The target is a DUF2203 family protein from a Nitrososphaerales archaeon.

Target sequence: MSESSVDKNRVQHLEERIKELEAKLAEAESKKETQLLKQKIAQLEATLSKYREELEVAKRKISEMQAPYRDVETKLKEIIGDTGEVTLQYGGYRILILDKHRFPWSQVVELVLDNHFETWLGKENKHLYMCCKPPSE

Starting binder sequence: MSEEDKEFLEITMKLVSDLFGLSPSQLEKIRKRLEYEFKKGDVLVKIKSKKGRKYLYINGELIKAYFFKNQ

Modelled complex:
Amino acid sequence: MSESSVDKNRVQHLEERIKELEAKLAEAESKKETQLLKQKIAQLEATLSKYREELEVAKRKISEMQAPYRDVETKLKEIIGDTGEVTLQYGGYRILILDKHRFPWSQVVELVLDNHFETWLGKENKHLYMCCKPPSE
Amino acid sequence: MSEEDKEFLEITMKLVSDLFGLSPSQLEKIRKRLEYEFKKGDVLVKIKSKKGRKYLYINGELIKAYFFKNQ
């Protein structure tokens, strides 16, 4: 067999070696990209954990700010009964007056004032309403 | 004044009479003020308490503060 046949075998061996090296390089590049993505995921998870903690602190603070006023809502509903409807609105309570003749106007206002709430009476769409909220101090 | 406005006026006058220690002449002044405000438009009545005093506002204007005797 001539040199041409021996050279053909050398070329084939080198081509196989090049393909092996190309595969190893592609694997190494993919591994680096995976490492970078894992680092990004870890950073995002840390950020998410921080935001969840901040949200829980904020929820706790809101609950603590509301705690002294929960008694007022319960007492309001007890004395108002079916003569009105108490809803939570804008850091306080809105009271829709359903039966203005039976509604305990003085008792309601005394209750909210005893708890240092501010209160307003107005008319909207031919219906009387009362709002109250805790002091803004 | 509409019938709804008259009802609002009377409810407000009853409430003010019950909550504030006012003379008949003071109550009449408040009634006249409310009648005037109802002729102009919507009426908003605000009551707040601070340091043992009650404050009455009609459309944002403070009507003189009064001290209550316990009722």
């Amino acid at each position: 067999m001539s040199e041409s046949s021996v050279d053909k075998n050398r070329v084939q061996h080198l081509e196989e070696r090049i393909k092996e090296l190309e595969a190893k390089l592609a694997e190494a590049e993919s591994k680096k990209e995976t490492q970078l993505l894992k680092q990004k995921i870890a950073q995002l998870e840390a950020t998410l954990s921080k935001y969840r903690e901040e949200l829980e602190v904020a929820k706790r603070k809101i609950s603590e700010m509301q705690a002294p006023y929960r008694d007022v809502e319960t007492k309001l509903k007890e004395i108002i009964g079916d003569t009105g409807e108490v809803t939570l609105q804008y850091g306080g309570y809105r009271i829709l007056i359903l039966d203005k003749h039976r509604f305990p106007w003085s008792q309601v206002v005394e209750l909210v004032l005893d708890n240092h709430f501010e209160t307003w009476l107005g008319k909207e769409n031919k219906h009387l309403y009362m709002c109250c909220k805790p002091p803004s101090e | 004044m509409s019938e709804e406005d008259k009802e609002f006026l009377e409810i407000t006058m009853k409430l003010v009479s019950d909550l504030f220690g006012l003379s008949p002449s003071q109550l009449e002044k408040i009634r006249k003020r409310l009648e005037y405000e109802f002729k102009k438009g919507d009426v908003l009545v605000k009551i707040k308490s601070k340091k043992g005093r009650k404050y009455l506002y009609i459309n944002g204007e403070l009507i003189k503060a009064y001290f209550f005797k316990n009722q």

All structures here are computed, so every effect on binding is a prediction rather than a measurement.

Q: The binder's Ser49, on its first strand, rests against the target's Leu113. What happens with leucine in place of Ser49?

A: Predicted affinity decreases sharply, and the starting sequence remains the working design. The variant has no reliable placement on the target. Leucine might seem a natural partner for another leucine, but there may be too little room for it.

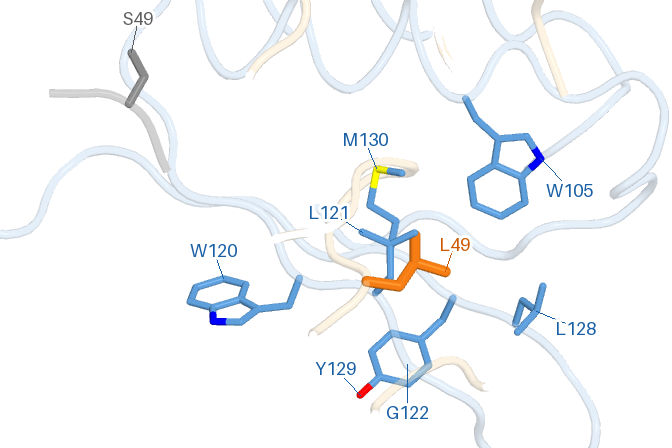
Leucine (orange) in place of the binder's Ser49 (gray), overlaid on the earlier pose, with target residues including Trp105, Trp120 and Leu121 in blue. Throughout, dashed lines are the polar contacts of just the one model drawn; the text goes by what most predictions agree on, which may be fewer bonds.

Q: The binder's loop residue Leu44 touches target Trp120, its strand residue Ile47 touches target Val109 and Leu113, and its Ser49 also meets Leu113. What follows from arginine in place of Leu44, asparagine in place of Ile47 and alanine in place of Ser49?

A: A large predicted loss, so the swaps are dropped. Arg44 still reaches Trp120, and Asn47 keeps a backbone hydrogen bond to target Thr119, but positions 47 and 49 lose their packing. Uncovering that nonpolar patch is a plausible cause, though no swap is isolated.

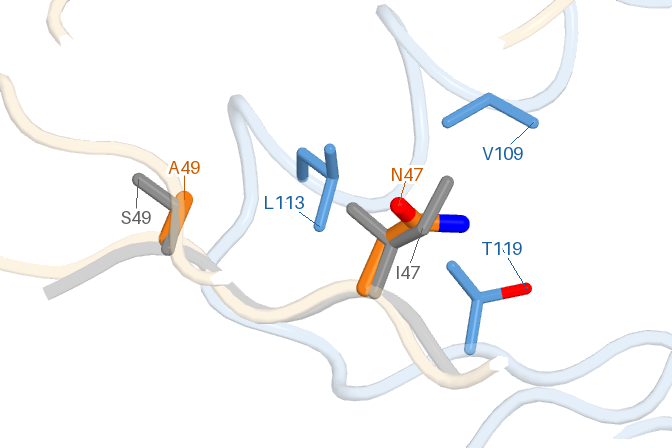
Asparagine in place of Ile47 and alanine in place of Ser49, with target Val109, Leu113 and Thr119.

Q: Leu19, on the binder's first helix, lies against Val109 and Glu110 of a target helix. How does arginine in place of Leu19 fare?

A: Computed binding goes down steeply, and leucine stays. No dependable bound arrangement emerges. Arginine could in principle pair with Glu110, but the site probably needs a nonpolar side chain against Val109.

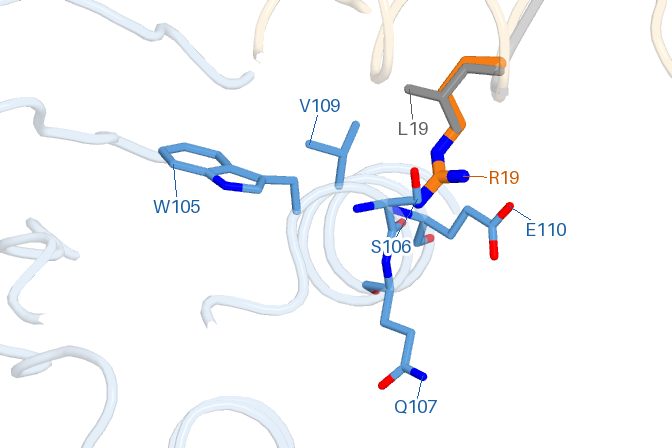
Arginine in place of Leu19, overlaid on the earlier pose, with target residues including Val109 and Glu110.

Q: Early in the same binder helix, Glu4 touches the target's loop residue Lys126. What does arginine in place of Glu4 do?

A: It is expected to reduce affinity greatly and is discarded. The modelled complex is too uncertain to show new contacts. Repulsion is a reasonable guess, since the swap brings positive charge toward target Lys123 and Lys126.

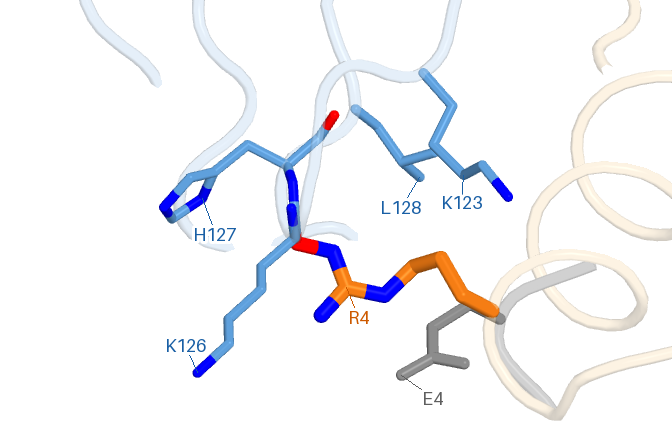
Arginine in place of Glu4, with target Lys123, Lys126, His127 and Leu128.

Q: The binder's helical Glu7 lies along target Lys100 and forms a salt bridge with it. What about serine in place of Glu7?

A: The variant is expected to be a much weaker binder, so glutamate stays. Ser7 still touches Lys100, but the salt bridge is gone, and binder Leu19 loses contact with target Glu110. The charge pairing appears to matter more than proximity alone.

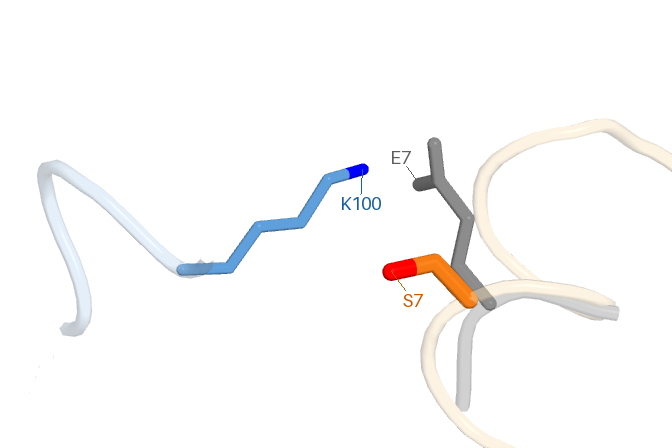
Serine in place of Glu7, with target Lys100.

Q: Lys14, also on the binder's first helix, has no lasting contact with the target. What comes of serine in place of Lys14?

A: Predicted affinity is essentially unchanged, and the working design keeps lysine. Serine finds no partner either, which suggests that neither side chain contributes much to the interface.

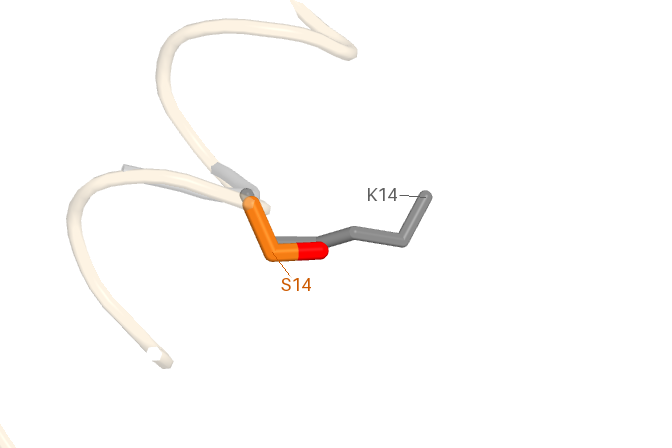
Serine in place of Lys14, with no target residue near enough to show.

Q: Thr12, on the same helix, makes no consistent target contact. What is the effect of isoleucine in place of Thr12?

A: Predicted affinity increases, and Ile12 joins the working design. It grazes target Leu121, while binder Asp18 settles against target Ser106. Isoleucine may extend the helix's nonpolar face or steady the helix, although so light a contact is only a partial explanation.

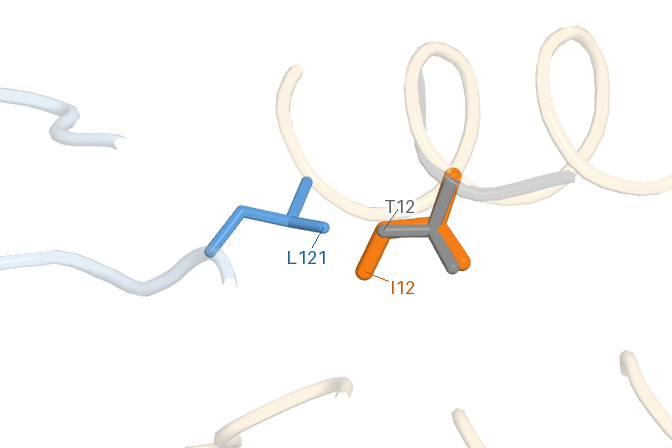
Isoleucine in place of Thr12, with target Leu121.

Q: On the binder helix, Ile11 touches target Lys100 and Trp105, and Leu15 sits among target Trp105, Ser106, Val109 and Leu121. Binder Ser49 meets target Leu113. What results from lysine in place of Ile11, alanine in place of Leu15 and alanine in place of Ser49?

A: Computed binding goes far down, and none is kept. The binder can no longer be placed with confidence. Adding charge and removing bulk probably disrupts the hydrophobic cluster around Trp105, but the three effects cannot be separated.

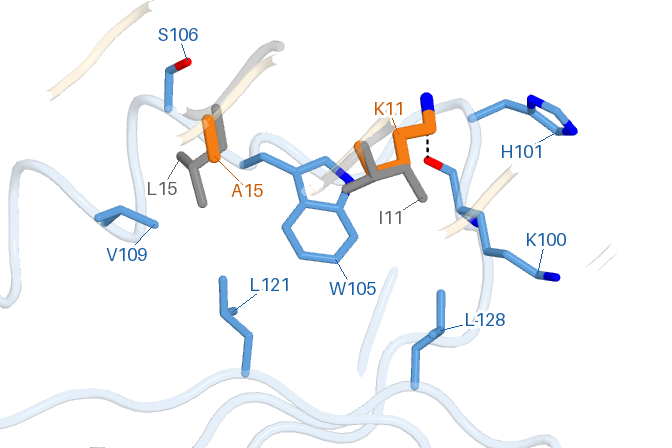
Alanine in place of Leu15 and lysine in place of Ile11, with target residues including Lys100, Trp105, Val109 and Leu121.

Q: Binder Leu15 occupies that cluster, while Lys54 on the binder's second strand and Phe68 in a binder loop both touch target Leu113. What happens with isoleucine in place of Leu15, arginine in place of Lys54 and lysine in place of Phe68?

A: This step is a predicted gain, and all three swaps carry forward. Ile15 keeps target Trp105, Val109 and Leu121 but leaves Ser106, and binder Ile11 loses target Lys100. Arg54 forms a salt bridge with target Glu110, and Lys68 forms one with target Asp114. Matching the acidic side of the target helix while preserving the cluster may explain the combined effect.

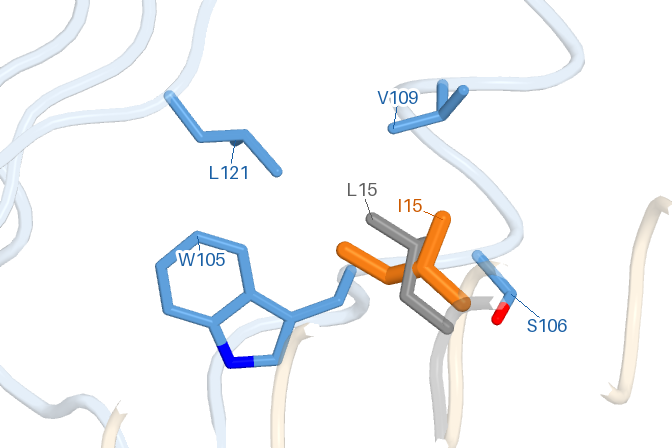
Isoleucine in place of Leu15, with target Trp105, Ser106, Val109 and Leu121.

Q: Binder Glu4 now only brushes target Lys123 and Lys126. How does aspartate in place of Glu4 compare?

A: Computed binding holds about level, and glutamate stays. Asp4 lightly touches those lysines and target Lys100, while binder Arg54 adds a salt bridge to target Asp114. Set beside the arginine result, this suggests that charge matters more than exact length at position 4.

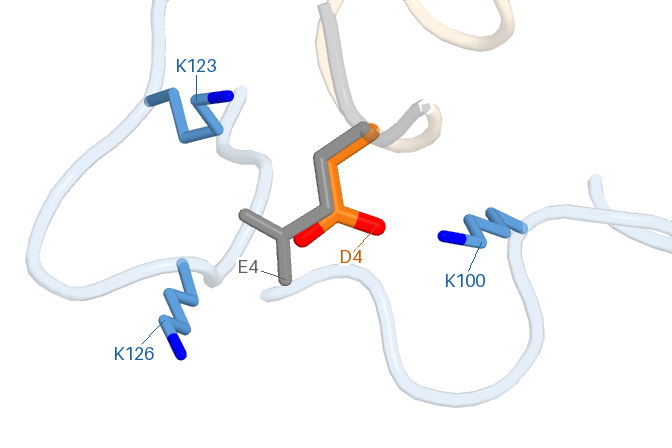
Aspartate in place of Glu4, with target Lys100, Lys123 and Lys126.

Q: In the binder, Glu7 pairs with target Lys100, Lys14 grazes target Ser106, and Ile47 touches target Leu113 while bonding to the backbone of target Thr119. What follows from lysine in place of Glu7, methionine in place of Lys14 and valine in place of Ile47?

A: Predicted affinity decreases greatly, leaving the working design as it is. Val47 keeps both contacts and Met14 reaches target Trp105, but Lys7 only skims target His101. Binder Glu4 takes over the pairing with Lys100. Given the earlier serine result, the charge reversal at position 7 is the leading suspect, though it is not tested alone.

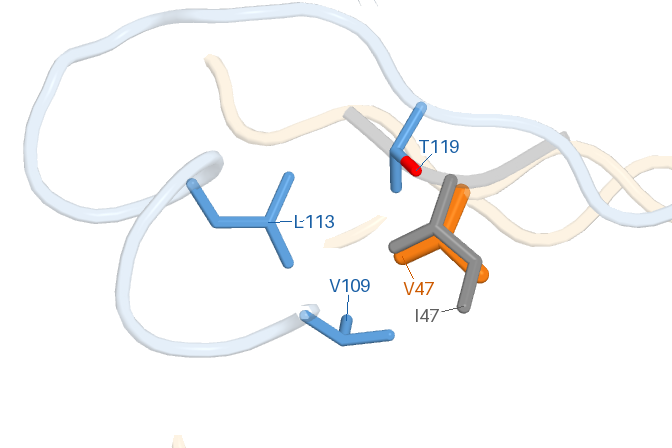
Valine in place of Ile47, with target Val109, Leu113 and Thr119.

Q: Binder Glu7 and Ile47 have those same partners, and binder Leu44 leans on target Trp120. What about glutamine in place of Glu7, phenylalanine in place of Leu44 and asparagine in place of Ile47?

A: Together they are expected to reduce affinity, and they are set aside. Gln7 offers Lys100 a hydrogen bond instead of a salt bridge, and Phe44 leaves Trp120 for faint contact with target Leu121 and Gly122. Asn47 keeps the backbone bond and touches target Val109, Leu113 and Thr119. The lost charge pair and a polar amide on a nonpolar patch could both contribute.

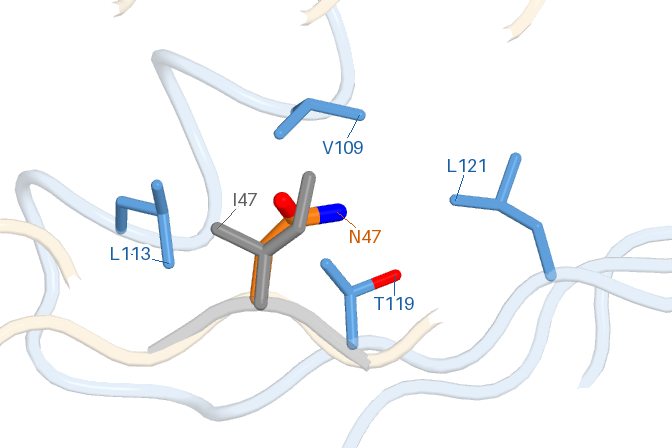
Asparagine in place of Ile47, with target Val109, Leu113, Thr119 and Leu121.

Q: The binder's helical Asp18 hydrogen-bonds to target Ser106, its Ile47 meets target Leu113 and Thr119, and its Arg54 pairs with target Glu110. What comes of threonine in place of Asp18, tyrosine in place of Ile47 and tyrosine in place of Arg54?

A: The result is expected to be a weaker binder and is not adopted. Tyr47 adds contact with target Val109 and Leu121, and Tyr54 touches Leu113 and hydrogen-bonds to target Asp114. However, Thr18 lacks the hydrogen bond to Ser106, and position 54 loses its salt bridge, although binder Lys68 picks up Glu110. The added aromatic packing may not repay those polar losses.

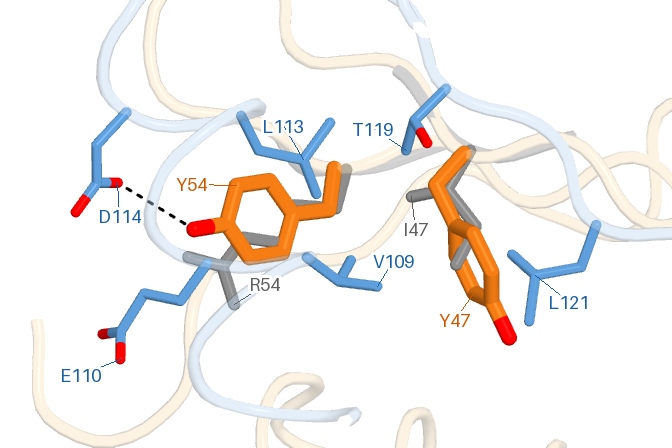
Tyrosines in place of Ile47 and Arg54, with target residues including Val109, Glu110, Leu113 and Asp114.

Q: Binder Ile11 touches target Trp105, and binder Leu44 and Lys46 both touch target Trp120. Lys46, on the first strand, also pairs with target Glu118. What happens with valine in place of Ile11, isoleucine in place of Leu44 and tyrosine in place of Lys46?

A: There is no clear predicted change, so the working design stands. Both tryptophans keep these partners, and Tyr46 lies against Glu118, with a hydrogen bond replacing the salt bridge. The swaps seem to preserve what matters, though opposing effects could cancel.

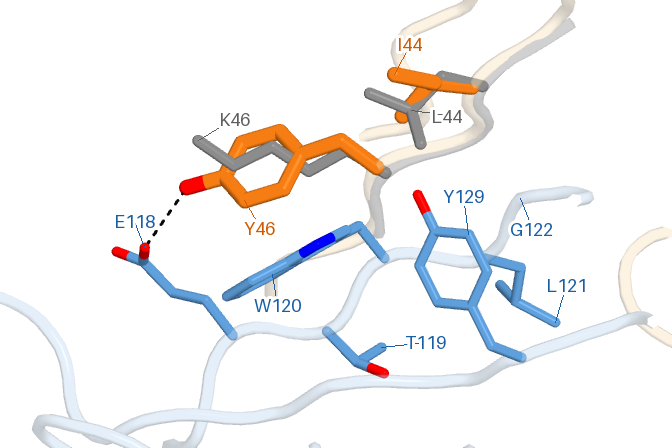
Tyrosine in place of Lys46 and isoleucine in place of Leu44, with target residues including Glu118 and Trp120.

Q: Leu22 lies in a binder loop and has no persistent target contact. What does valine in place of Leu22 do?

A: It is expected to enhance affinity, and it enters the working design. Val22 has no regular target partner either, while binder Arg54 shifts its salt bridge from target Glu110 to Asp114. The contacts do not explain the gain, which may be indirect.

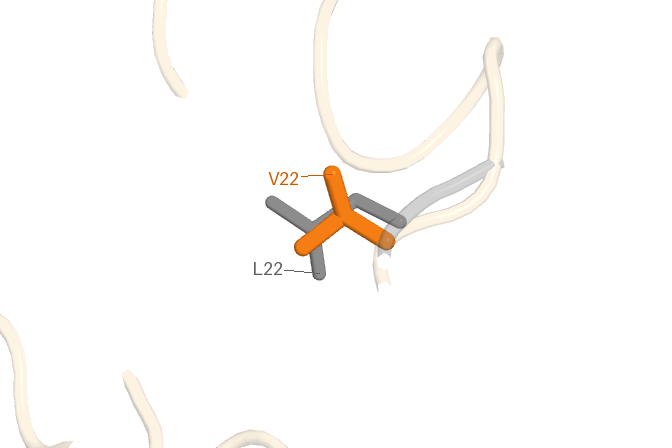
Valine in place of Leu22, with no target residue close enough to draw.

Q: The binder's helical Phe8 nestles against target Leu121, Gly122 and Leu128. On the binder's first strand, Val45 touches Leu121 and bonds to its backbone, and Lys48 rests on target Glu118. What results from glutamine in place of Phe8, methionine in place of Val45 and arginine in place of Lys48?

A: The predicted loss is large, and the swaps are dropped. Gln8 keeps Leu128 and hydrogen-bonds to the backbone of target Lys126, Met45 keeps its backbone bond, and Arg48 gains a salt bridge to Glu118. Yet positions 8 and 45 both stop packing against Leu121, which probably outweighs the new polar contacts.

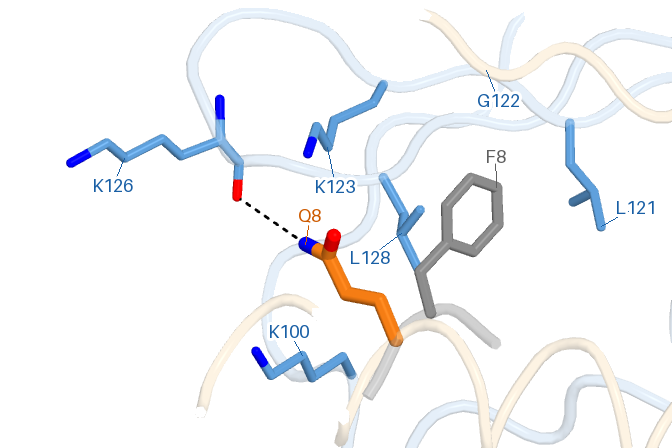
Glutamine in place of Phe8, with target residues including Leu121, Gly122, Lys126 and Leu128.

Q: Binder Glu4 now forms a salt bridge with target Lys123, binder Leu19 touches target Val109 and Glu110, and the binder's loop residue Val43 skims target Leu121 and Gly122. How do alanine in place of Glu4, valine in place of Leu19 and leucine in place of Val43 fare?

A: Computed binding goes down, so none carries forward. Ala4 loses contact with the target, Val19 keeps only Val109, and Leu43 behaves much like valine. The missing charge and the shorter reach at position 19 are both plausible causes.

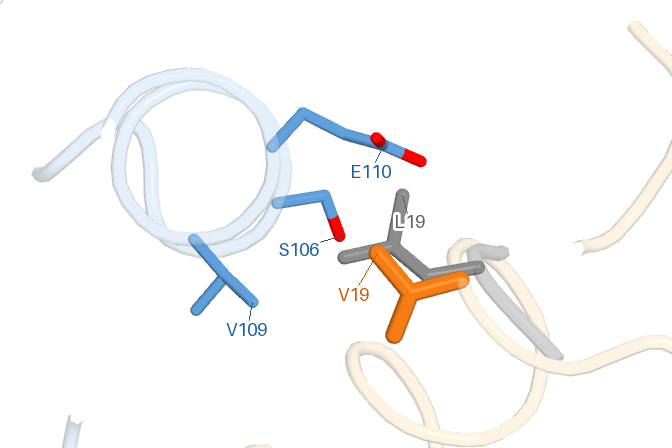
Valine in place of Leu19, with target Ser106, Val109 and Glu110.

The best design overall has isoleucine in place of Thr12 and of Leu15, valine in place of Leu22, arginine in place of Lys54 and lysine in place of Phe68. It is expected to be a much stronger binder than the starting design.

Final binder sequence: MSEEDKEFLEIIMKIVSDLFGVSPSQLEKIRKRLEYEFKKGDVLVKIKSKKGRRYLYINGELIKAYFKKNQ

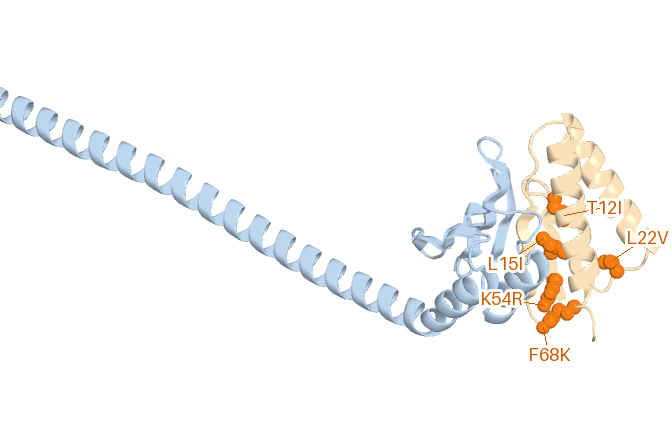
The final complex, with the target pale blue, the binder pale orange and side chains that differ from the start as orange spheres.

Against this target, the predictions favor a binder helix with a nonpolar face, here Phe8, Ile11, Ile15 and Leu19, covering target Trp105, Val109, Leu121 and Leu128. Beside it, a binder strand pairs through the backbones of Val45 and Ile47 with target Leu121 and Thr119, while the binder's nonpolar Ile47 and small Ser49 meet target Leu113. Binder Ile12 and Val22 each bring a predicted gain despite little or no direct contact.

Around that core, the predictions favor complementary charge. Acidic binder residues at 4, 5 and 7 face target Lys123 and Lys100, and binder Asp18 hydrogen-bonds to target Ser106. Basic residues at binder positions 54 and 68 appear to suit target Glu110 and Asp114, although that evidence comes from combined swaps.

The predictions argue against arginine at binder position 4 or 19, losing the acid at 7, and leucine at 49. Less directly, they also disfavor polar side chains at 8, 11 or 47 and a very small one at 15, and they suggest that extra polar contacts are a poor trade for the nonpolar core.